The target is an SMc04008-like domain-containing protein from Alphaproteobacteria.

Target sequence: MTPEIDDKTAAAAFRRLIKHLQHRTDAQNVDLMGLAGFCRNCLGDWVSEASSGTLDREAARHAVYGMPYAEFKARYQQPATAEQLARMDASVAKNRHREELLDEALDESFPASDPPSMTEPGSKD

Starting nanobody, numbered sequentially along the chain: QVQLQESGGGLVQAGGSLRLSCAASGSTFSIYYMGWYRQAPGKLRELVAAINDDGLASYADSVKGRFTISRDNAKNTVYLQMNSLKAEDTAVYYCNAIAMSGLFLRRYWGQGTQVTVSS

The predicted pose of the binder on its target:
Amino acid sequence: MTPEIDDKTAAAAFRRLIKHLQHRTDAQNVDLMGLAGFCRNCLGDWVSEASSGTLDREAARHAVYGMPYAEFKARYQQPATAEQLARMDASVAKNRHREELLDEALDESFPASDPPSMTEPGSKD
Amino acid sequence: QVQLQESGGGLVQAGGSLRLSCAASGSTFSIYYMGWYRQAPGKLRELVAAINDDGLASYADSVKGRFTISRDNAKNTVYLQMNSLKAEDTAVYYCNAIAMSGLFLRRYWGQGTQVTVSS
């Protein structure tokens, strides 16, 4: 039986997570994507979506980074190496693997569009 | 869903230049990386260049100083300026993007554009 985490506990844990990531400015978003298939920007998008859009993308990123995203980029973001990009590519493909196994069992379909957390033009694959 | 459309490939003489474009379109998405890979006959697909959403670029050693990647965030379009082209640059060039689609990051590929360098 999996224990349930109530909303208040989840919120407190999430606040600890983002403070930890704010401290770990040495961990590039490309490294996080290479390890686990998501990054700080994903957390920002999830925050914005969970707020039903009352926090737009920039405000949600600001909350996750603890500073305006433009400032974090200017101070801490580094160009990715070929190795980091290869790891990111392989890791992000595993996100598709789980969903593609389900879709491929039904047909040879492409991933469907998901509910938007931000307003941008379309997708494929 | 993200669709990637490459353009700008073709036949060019050694020492010449080409500019590739790749436009991203489709459903709502946030793009974190765009880039170019290439594949020559009988070889594995290899990274050429990548650029993140704030314009930080990375290049394979074989193209540094000759190729420049750039990005127009308003148009979700990435460009590859290829100068001083060599026969070894002959390949199909594929655009790639890492974008949020729904709750997960996804990797997307274009269908490719042929670049042929003759001497």
């Amino acid at each position: 039986m999996t224990p349930e985490i109530d909303d208040k506990t989840a919120a407190a844990a999430f606040r600890r997570l983002i403070k930890h990531l704010q401290h770990r400015t040495d961990a590039q978003n490309v490294d996080l994507m290479g390890l686990a298939g998501f990054c700080r920007n994903c957390l920002g998008d999830w925050v914005s979506e969970a707020s039903s859009g009352t926090l737009d993308r920039e405000a949600a990123r600001h909350a996750v980074y603890g500073m305006p995203y433009a400032e974090f980029k200017a101070r801490y973001q580094q160009p990715a190496t070929a190795e980091q990009l290869a790891r990111m590519d392989a890791s992000v493909a595993k996100n598709r693997h789980r969903e593609e196994l389900l879709d491929e069992a039904l047909d040879e379909s492409f991933p469907a569009s998901d509910p938007p957390s931000m307003t941008e033009p379309g997708s494929k694959d | 869903q993200v669709q990637l459309q490459e353009s700008g490939g073709g036949l060019v003489q050694a020492g010449g230049s080409l500019r590739l474009s790749c436009a991203a379109s489709g459903s709502t998405f946030s793009i974190y990386y765009m880039g170019w890979y290439r594949q020559a006959p009988g070889k594995l697909r290899e990274l050429v260049a990548a650029i993140n959403d704030d314009g930080l670029a990375s290049y394979a050693d074989s193209v540094k100083g000759r190729f420049t990647i750039s990005r127009d965030n308003a148009k979700n379009t990435v460009y590859l300026q290829m100068n001083s082209l060599k026969a070894e640059d002959t390949a199909v060039y594929y655009c790639n993007a890492i974008a949020m689609s729904g709750l997960f990051l996804r990797r997307y590929w274009g269908q490719g554009t042929q670049v042929t360098v003759s001497s």

All structures and binding effects described here are computed, and however plausible they seem, none has been measured.

## Variant 1: S101Y

Each mutation is made in the template, the best design so far, which at first is the starting nanobody. Its CDR3 residue Ser101 has no consistent contact with the target. What does a large aromatic side chain do here?

Prediction: S101Y is predicted to be neutral, and the template stays as it is. Tyr101 finds no lasting partner either, which may explain the result. The nanobody shifts on the target, and its Phe104 loses contact with target Glu99.

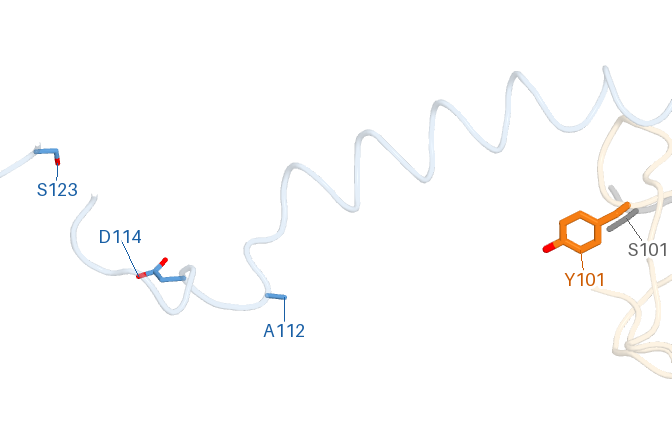
S101Y near target Ala112, Asp114 and Ser123, with the old side chain in gray, the new one in orange and target residues in blue. The close-ups each come from a single predicted structure, whose polar contacts are dashed; the text follows the consensus of the predictions, so the two can differ.

## Variant 2: L103V

Leu103, in CDR3, only grazes target Trp46. How does shortening it to valine affect binding?

Prediction: Predicted affinity is about the same, so the mutation is not kept. The binding position shifts, but Val103 still just brushes Trp46. Such a marginal contact probably contributes little with either side chain.

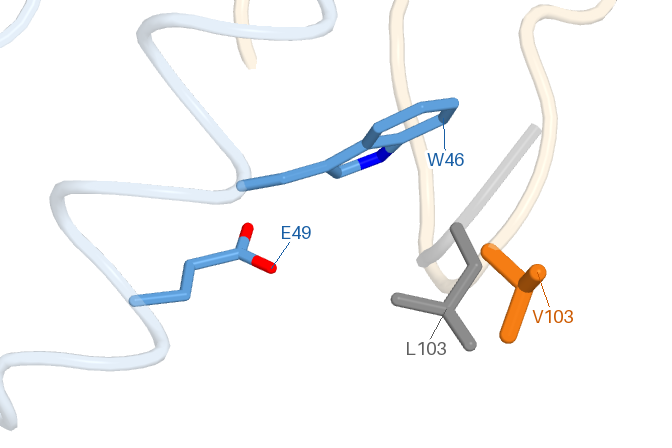
L103V with target Trp46 and Glu49.

## Variant 3: G26F

Gly26, in CDR1, has no side chain and no stable contact with the target. What follows from putting phenylalanine in its place?

Prediction: No real change in binding is predicted, and the template is retained. Although the nanobody sits differently, Phe26 remains unengaged. A hydrophobic ring presumably offers little without a surface to cover.

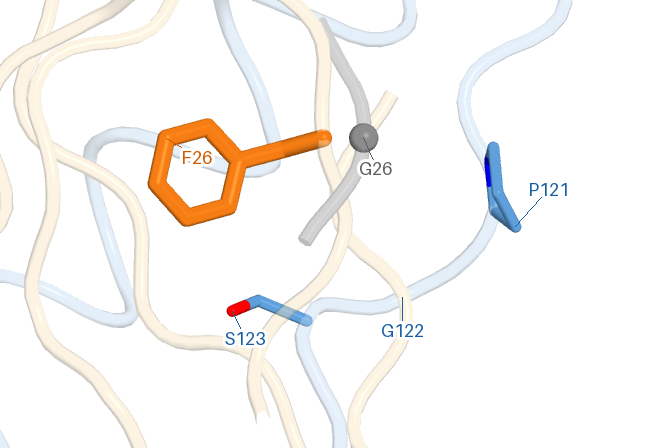
G26F with target Pro121, Gly122 and Ser123.

## Variant 4: F29K

Phe29, also in CDR1, makes no persistent contact with the target. What is the effect of exchanging it for positively charged lysine?

Prediction: The exchange is predicted to be neutral and is dropped. The nanobody repositions, and the backbone of Lys29 hydrogen-bonds to target Arg57. The charged side chain itself finds no partner, and the backbone bond appears to add little.

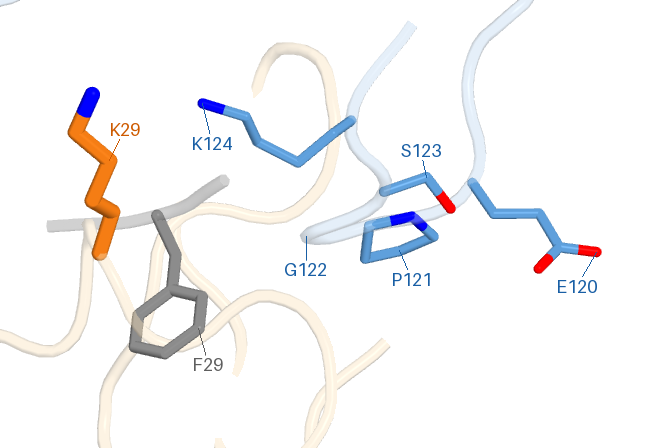
F29K beside the target stretch from Glu120 to Lys124.

## Variant 5: R107K

Arg107, in CDR3, lies against Asp89 on a target helix and forms a salt bridge with it. How does lysine, with the same charge, compare?

Prediction: Predicted affinity is essentially unchanged, and the template keeps arginine. In a shifted arrangement, Lys107 still rests on Asp89 but makes no salt bridge. This suggests that the charge pair is worth little here.

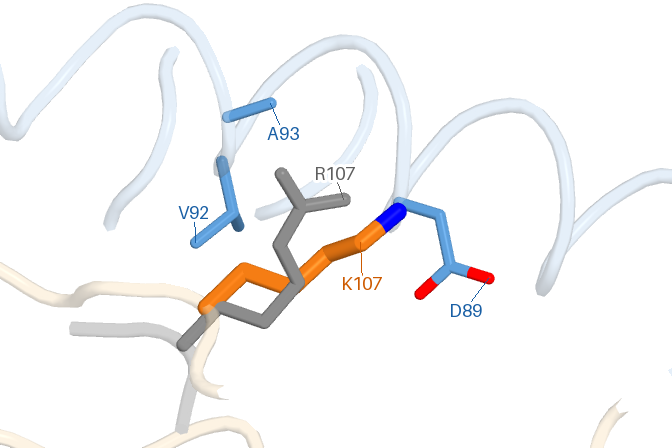
R107K with target Asp89, Val92 and Ala93.

## Variant 6: Y108L

Tyr108, in CDR3, has no regular partner on the target. What happens when it becomes leucine?

Prediction: Y108L is predicted neither to strengthen nor to weaken binding, and is set aside. The nanobody moves, but Leu108 also stays out of steady contact, so the interface seems indifferent to the swap.

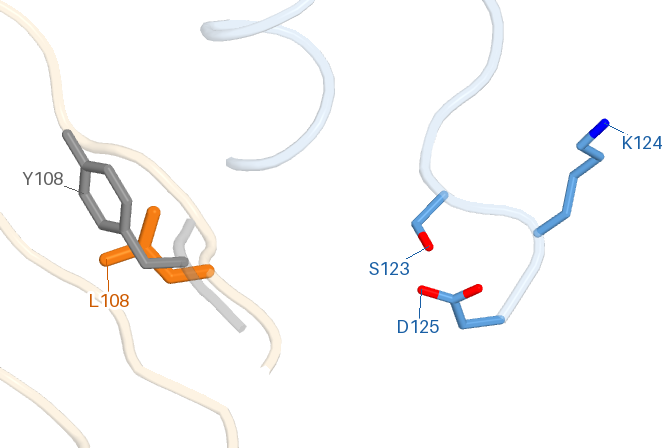
Y108L with target Ser123, Lys124 and Asp125.

## Variant 7: F29P

The template still carries Phe29, which does not engage the target. How does proline, which restricts the backbone, fare at this CDR1 position?

Prediction: The predicted effect is neutral, leaving the template in place. Pro29 makes no lasting contact. The nanobody shifts, and its Tyr32 loses both its packing against target Cys39 and its hydrogen bond to the backbone of target Asn41. The contacts do not explain why these losses carry no evident cost.

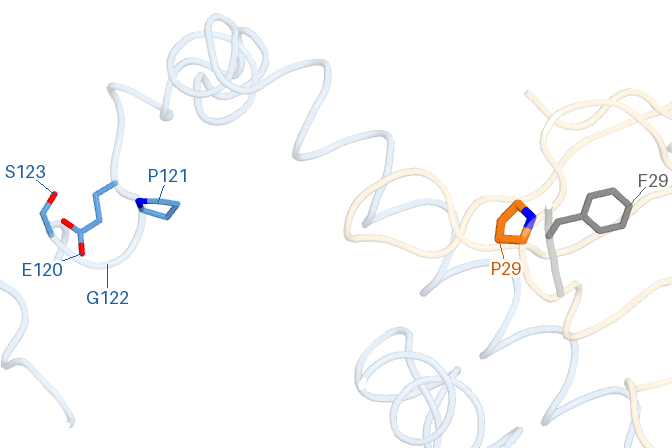
F29P beside the target stretch from Glu120 to Ser123.

## Variant 8: R107I

Arg107 in CDR3 still packs against target Asp89 and pairs with its charge. What does uncharged, branched isoleucine do in its place?

Prediction: R107I is predicted to strengthen binding, and this variant becomes the template. The salt bridge is gone, but Ile107 keeps the contact with Asp89 and adds target Ala93, one helical turn along. A compact hydrophobic group probably suits this surface better than a long charged chain, consistent with lysine merely matching arginine. The nanobody also settles differently, which may contribute.

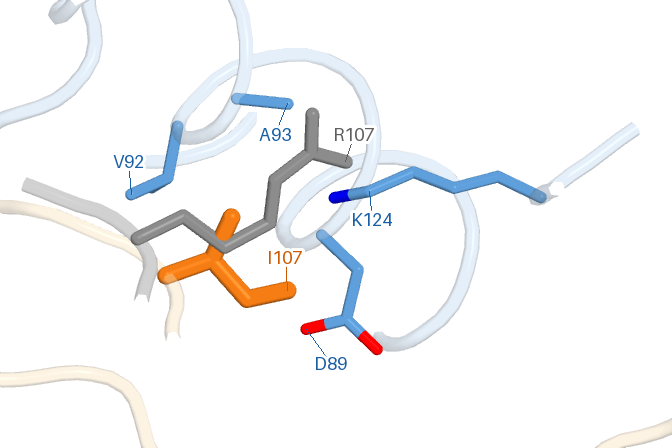
R107I with target Asp89, Val92, Ala93 and Lys124.

## Variant 9: I107V

Ile107 now sits against target Asp89 and Ala93. What comes of trimming it by one carbon to valine?

Prediction: Predicted affinity holds level, so isoleucine stays. Val107 touches Asp89 and Ala93, and also target Val92. Both side chains are nonpolar and branch close to the backbone, and these shared features seem to matter more than exact length.

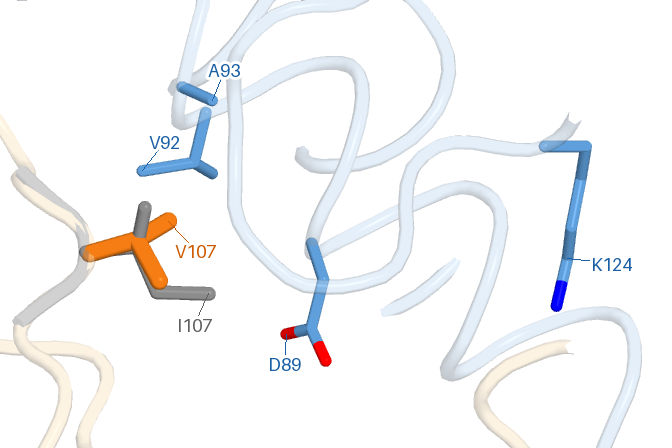
I107V with target Asp89, Val92, Ala93 and Lys124.

## Variant 10: Y108E

In the current template, CDR3 residue Tyr108 still lacks a stable target contact. How does negatively charged glutamate affect binding?

Prediction: Y108E is predicted to be neutral and is not carried forward. Glu108 forms a salt bridge with Arg96 in a target loop. If this pair is exposed, its attraction may barely repay the cost of displacing water from both charges.

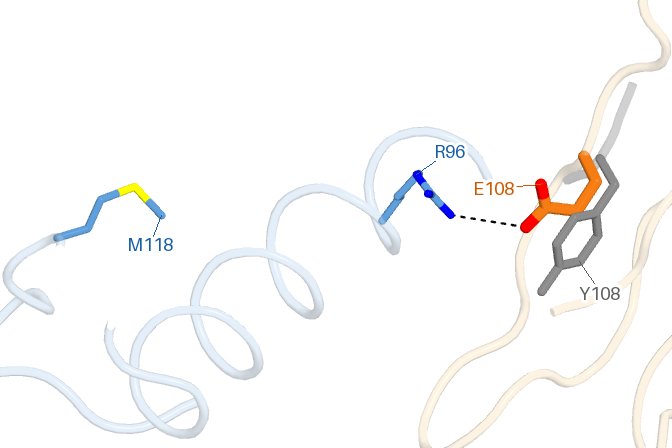
Y108E with target Arg96 and Met118.

## Variant 11: D53E

Asp53, in CDR2, forms a salt bridge with Arg61 on a target helix. What happens when glutamate extends the same charge by one methylene group?

Prediction: Predicted affinity is higher, and D53E joins R107I in the template. Glu53 preserves the salt bridge with Arg61 and gains a hydrogen bond to target Asn41. The extra reach likely lets the carboxylate serve both partners.

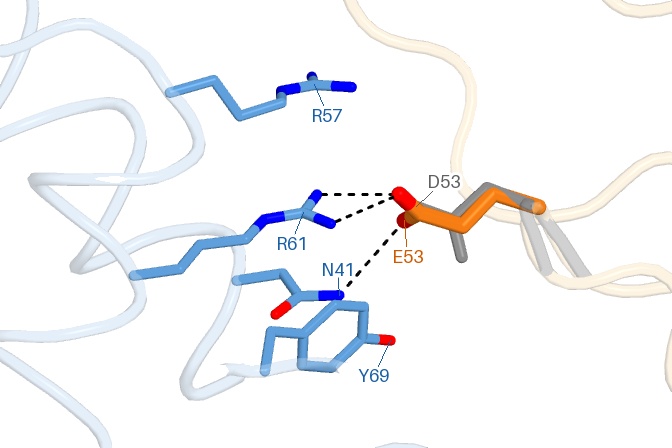
D53E with target Asn41, Arg57, Arg61 and Tyr69.

## Variant 12: D54F

Asp54, in CDR2, now hydrogen-bonds to target Tyr69 and Gln77, packs against Tyr69 and Lys73, and forms a salt bridge with Lys73. What is the result of replacing it with phenylalanine?

Prediction: D54F is predicted to be strongly deleterious, so the template keeps aspartate. Phe54 still lies against Tyr69 and Lys73, and its backbone hydrogen-bonds to Lys73, but the salt bridge and the bonds to Tyr69 and Gln77 disappear. Nearby, nanobody Asn52 loses its hydrogen bond to Gln77, and nanobody Leu56 parts from target Gln78. The ring cannot replace the carboxylate's polar interactions, and its bulk probably disturbs the surrounding loop.

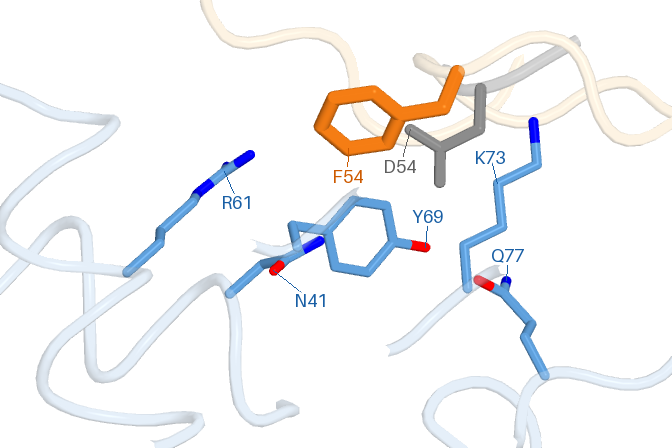
D54F with target Asn41, Arg61, Tyr69, Lys73 and Gln77.

## Variant 13: S30F

Ser30, in CDR1, hydrogen-bonds to target Asp45 and Arg57 in the present template. How does phenylalanine perform here?

Prediction: Binding is predicted to stay much the same, and the mutation is discarded. Phe30 gives up the hydrogen bonds and packs against Arg57. Nanobody Tyr32 also loses its contact with target Cys39 and its bonds to the backbone of target Asn41 and Cys42. The ring's contact with arginine may compensate, though F29P suggests that some Tyr32 contacts are dispensable anyway.

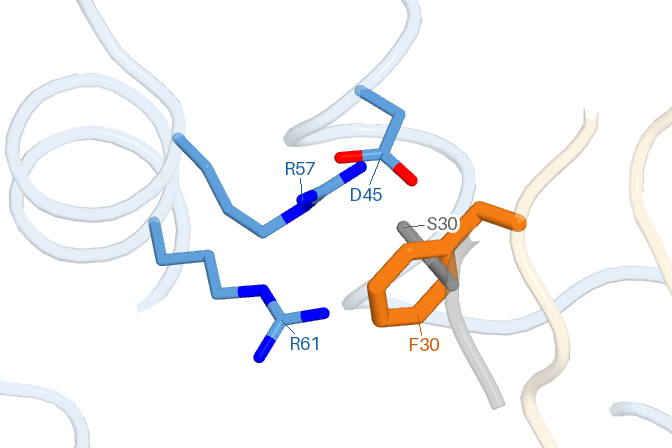
S30F with target Asp45, Arg57 and Arg61.

## Variant 14: F104V

Phe104, in CDR3, rests against target Asn95 and Glu99. What does the smaller valine do to binding?

Prediction: The mutation is predicted to be beneficial and enters the template. Val104 lies against target His97 instead. Its neighbor Leu103 now packs against target Trp46 and Glu49 and makes a backbone hydrogen bond to Trp46, while nanobody Met100 loses contact with that tryptophan. Removing the ring may let CDR3 fit more closely against this helix, so the gain could be largely indirect.

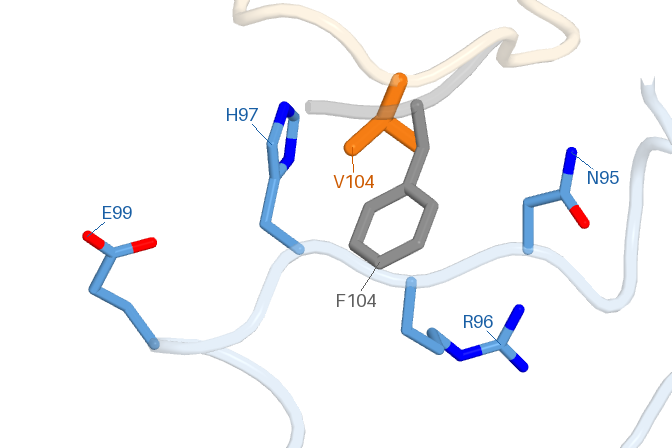
F104V with target Asn95, Arg96, His97 and Glu99.

## Variant 15: L103K

Leu103, in CDR3, now packs against target Trp46 and Glu49, with its backbone hydrogen-bonded to Trp46. What changes with lysine at this position?

Prediction: Predicted affinity is comparable, and leucine is retained. Lys103 keeps the backbone bond and the Glu49 contact, but trades packing on Trp46 for a salt bridge with Glu49. Nanobody Met100 regains Trp46, and Val104 picks up target Asn95. These gains and losses plausibly cancel.

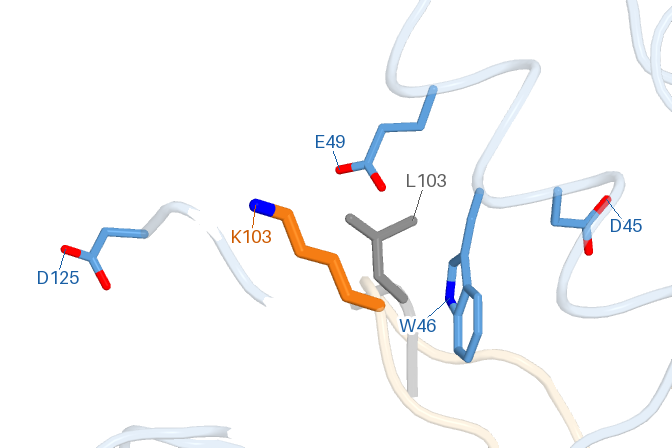
L103K with target Asp45, Trp46, Glu49 and Asp125.

## The resulting design

The best design overall carries D53E, F104V and R107I, and its predicted affinity is much higher than that of the starting nanobody.

Final sequence: QVQLQESGGGLVQAGGSLRLSCAASGSTFSIYYMGWYRQAPGKLRELVAAINEDGLASYADSVKGRFTISRDNAKNTVYLQMNSLKAEDTAVYYCNAIAMSGLVLRIYWGQGTQVTVSS

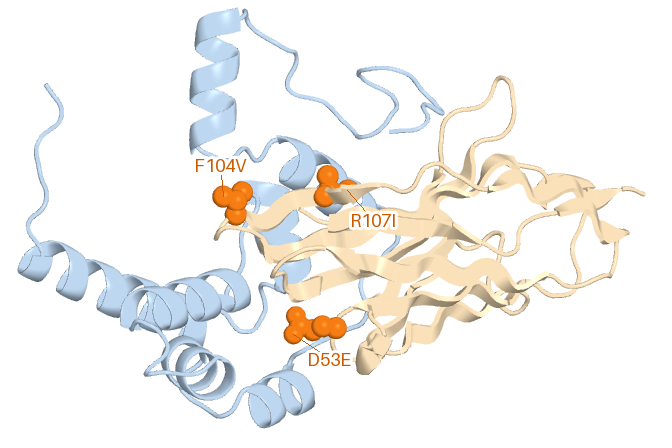
The whole final complex, with the target in pale blue, the nanobody in pale orange and the side chains that differ from the start as orange spheres.

## What this target wants

In CDR2, the predictions favor acidic side chains of suitable length: glutamate at 53 to reach target Asn41 and Arg61, and aspartate at 54 to engage target Tyr69, Lys73 and Gln77.

In CDR3, they favor compact, branched hydrophobic residues. Isoleucine or valine at 107 covers the target helix around Asp89, Val92 and Ala93. Valine at 104 meets target His97 and appears to help residue 103, whether leucine or lysine, settle against target Trp46 and Glu49.

The modelled interface also rests on positions that were never mutated. Nanobody Tyr33, Leu47, Ala50, Ile98 and Leu105 together cover a hydrophobic surface that includes target Met33, Leu85, Met88 and Val92. Nanobody Tyr32 bonds to target Asp45, and Arg106 pairs with target Glu100.

The predictions argue most strongly against a bulky aromatic at 54, and they also disfavor phenylalanine at 104 and long basic side chains at 107. The substitutions tried at 26, 29, 30, 101 and 108 bring no predicted gain, and a new salt bridge or hydrogen bond does not by itself guarantee one.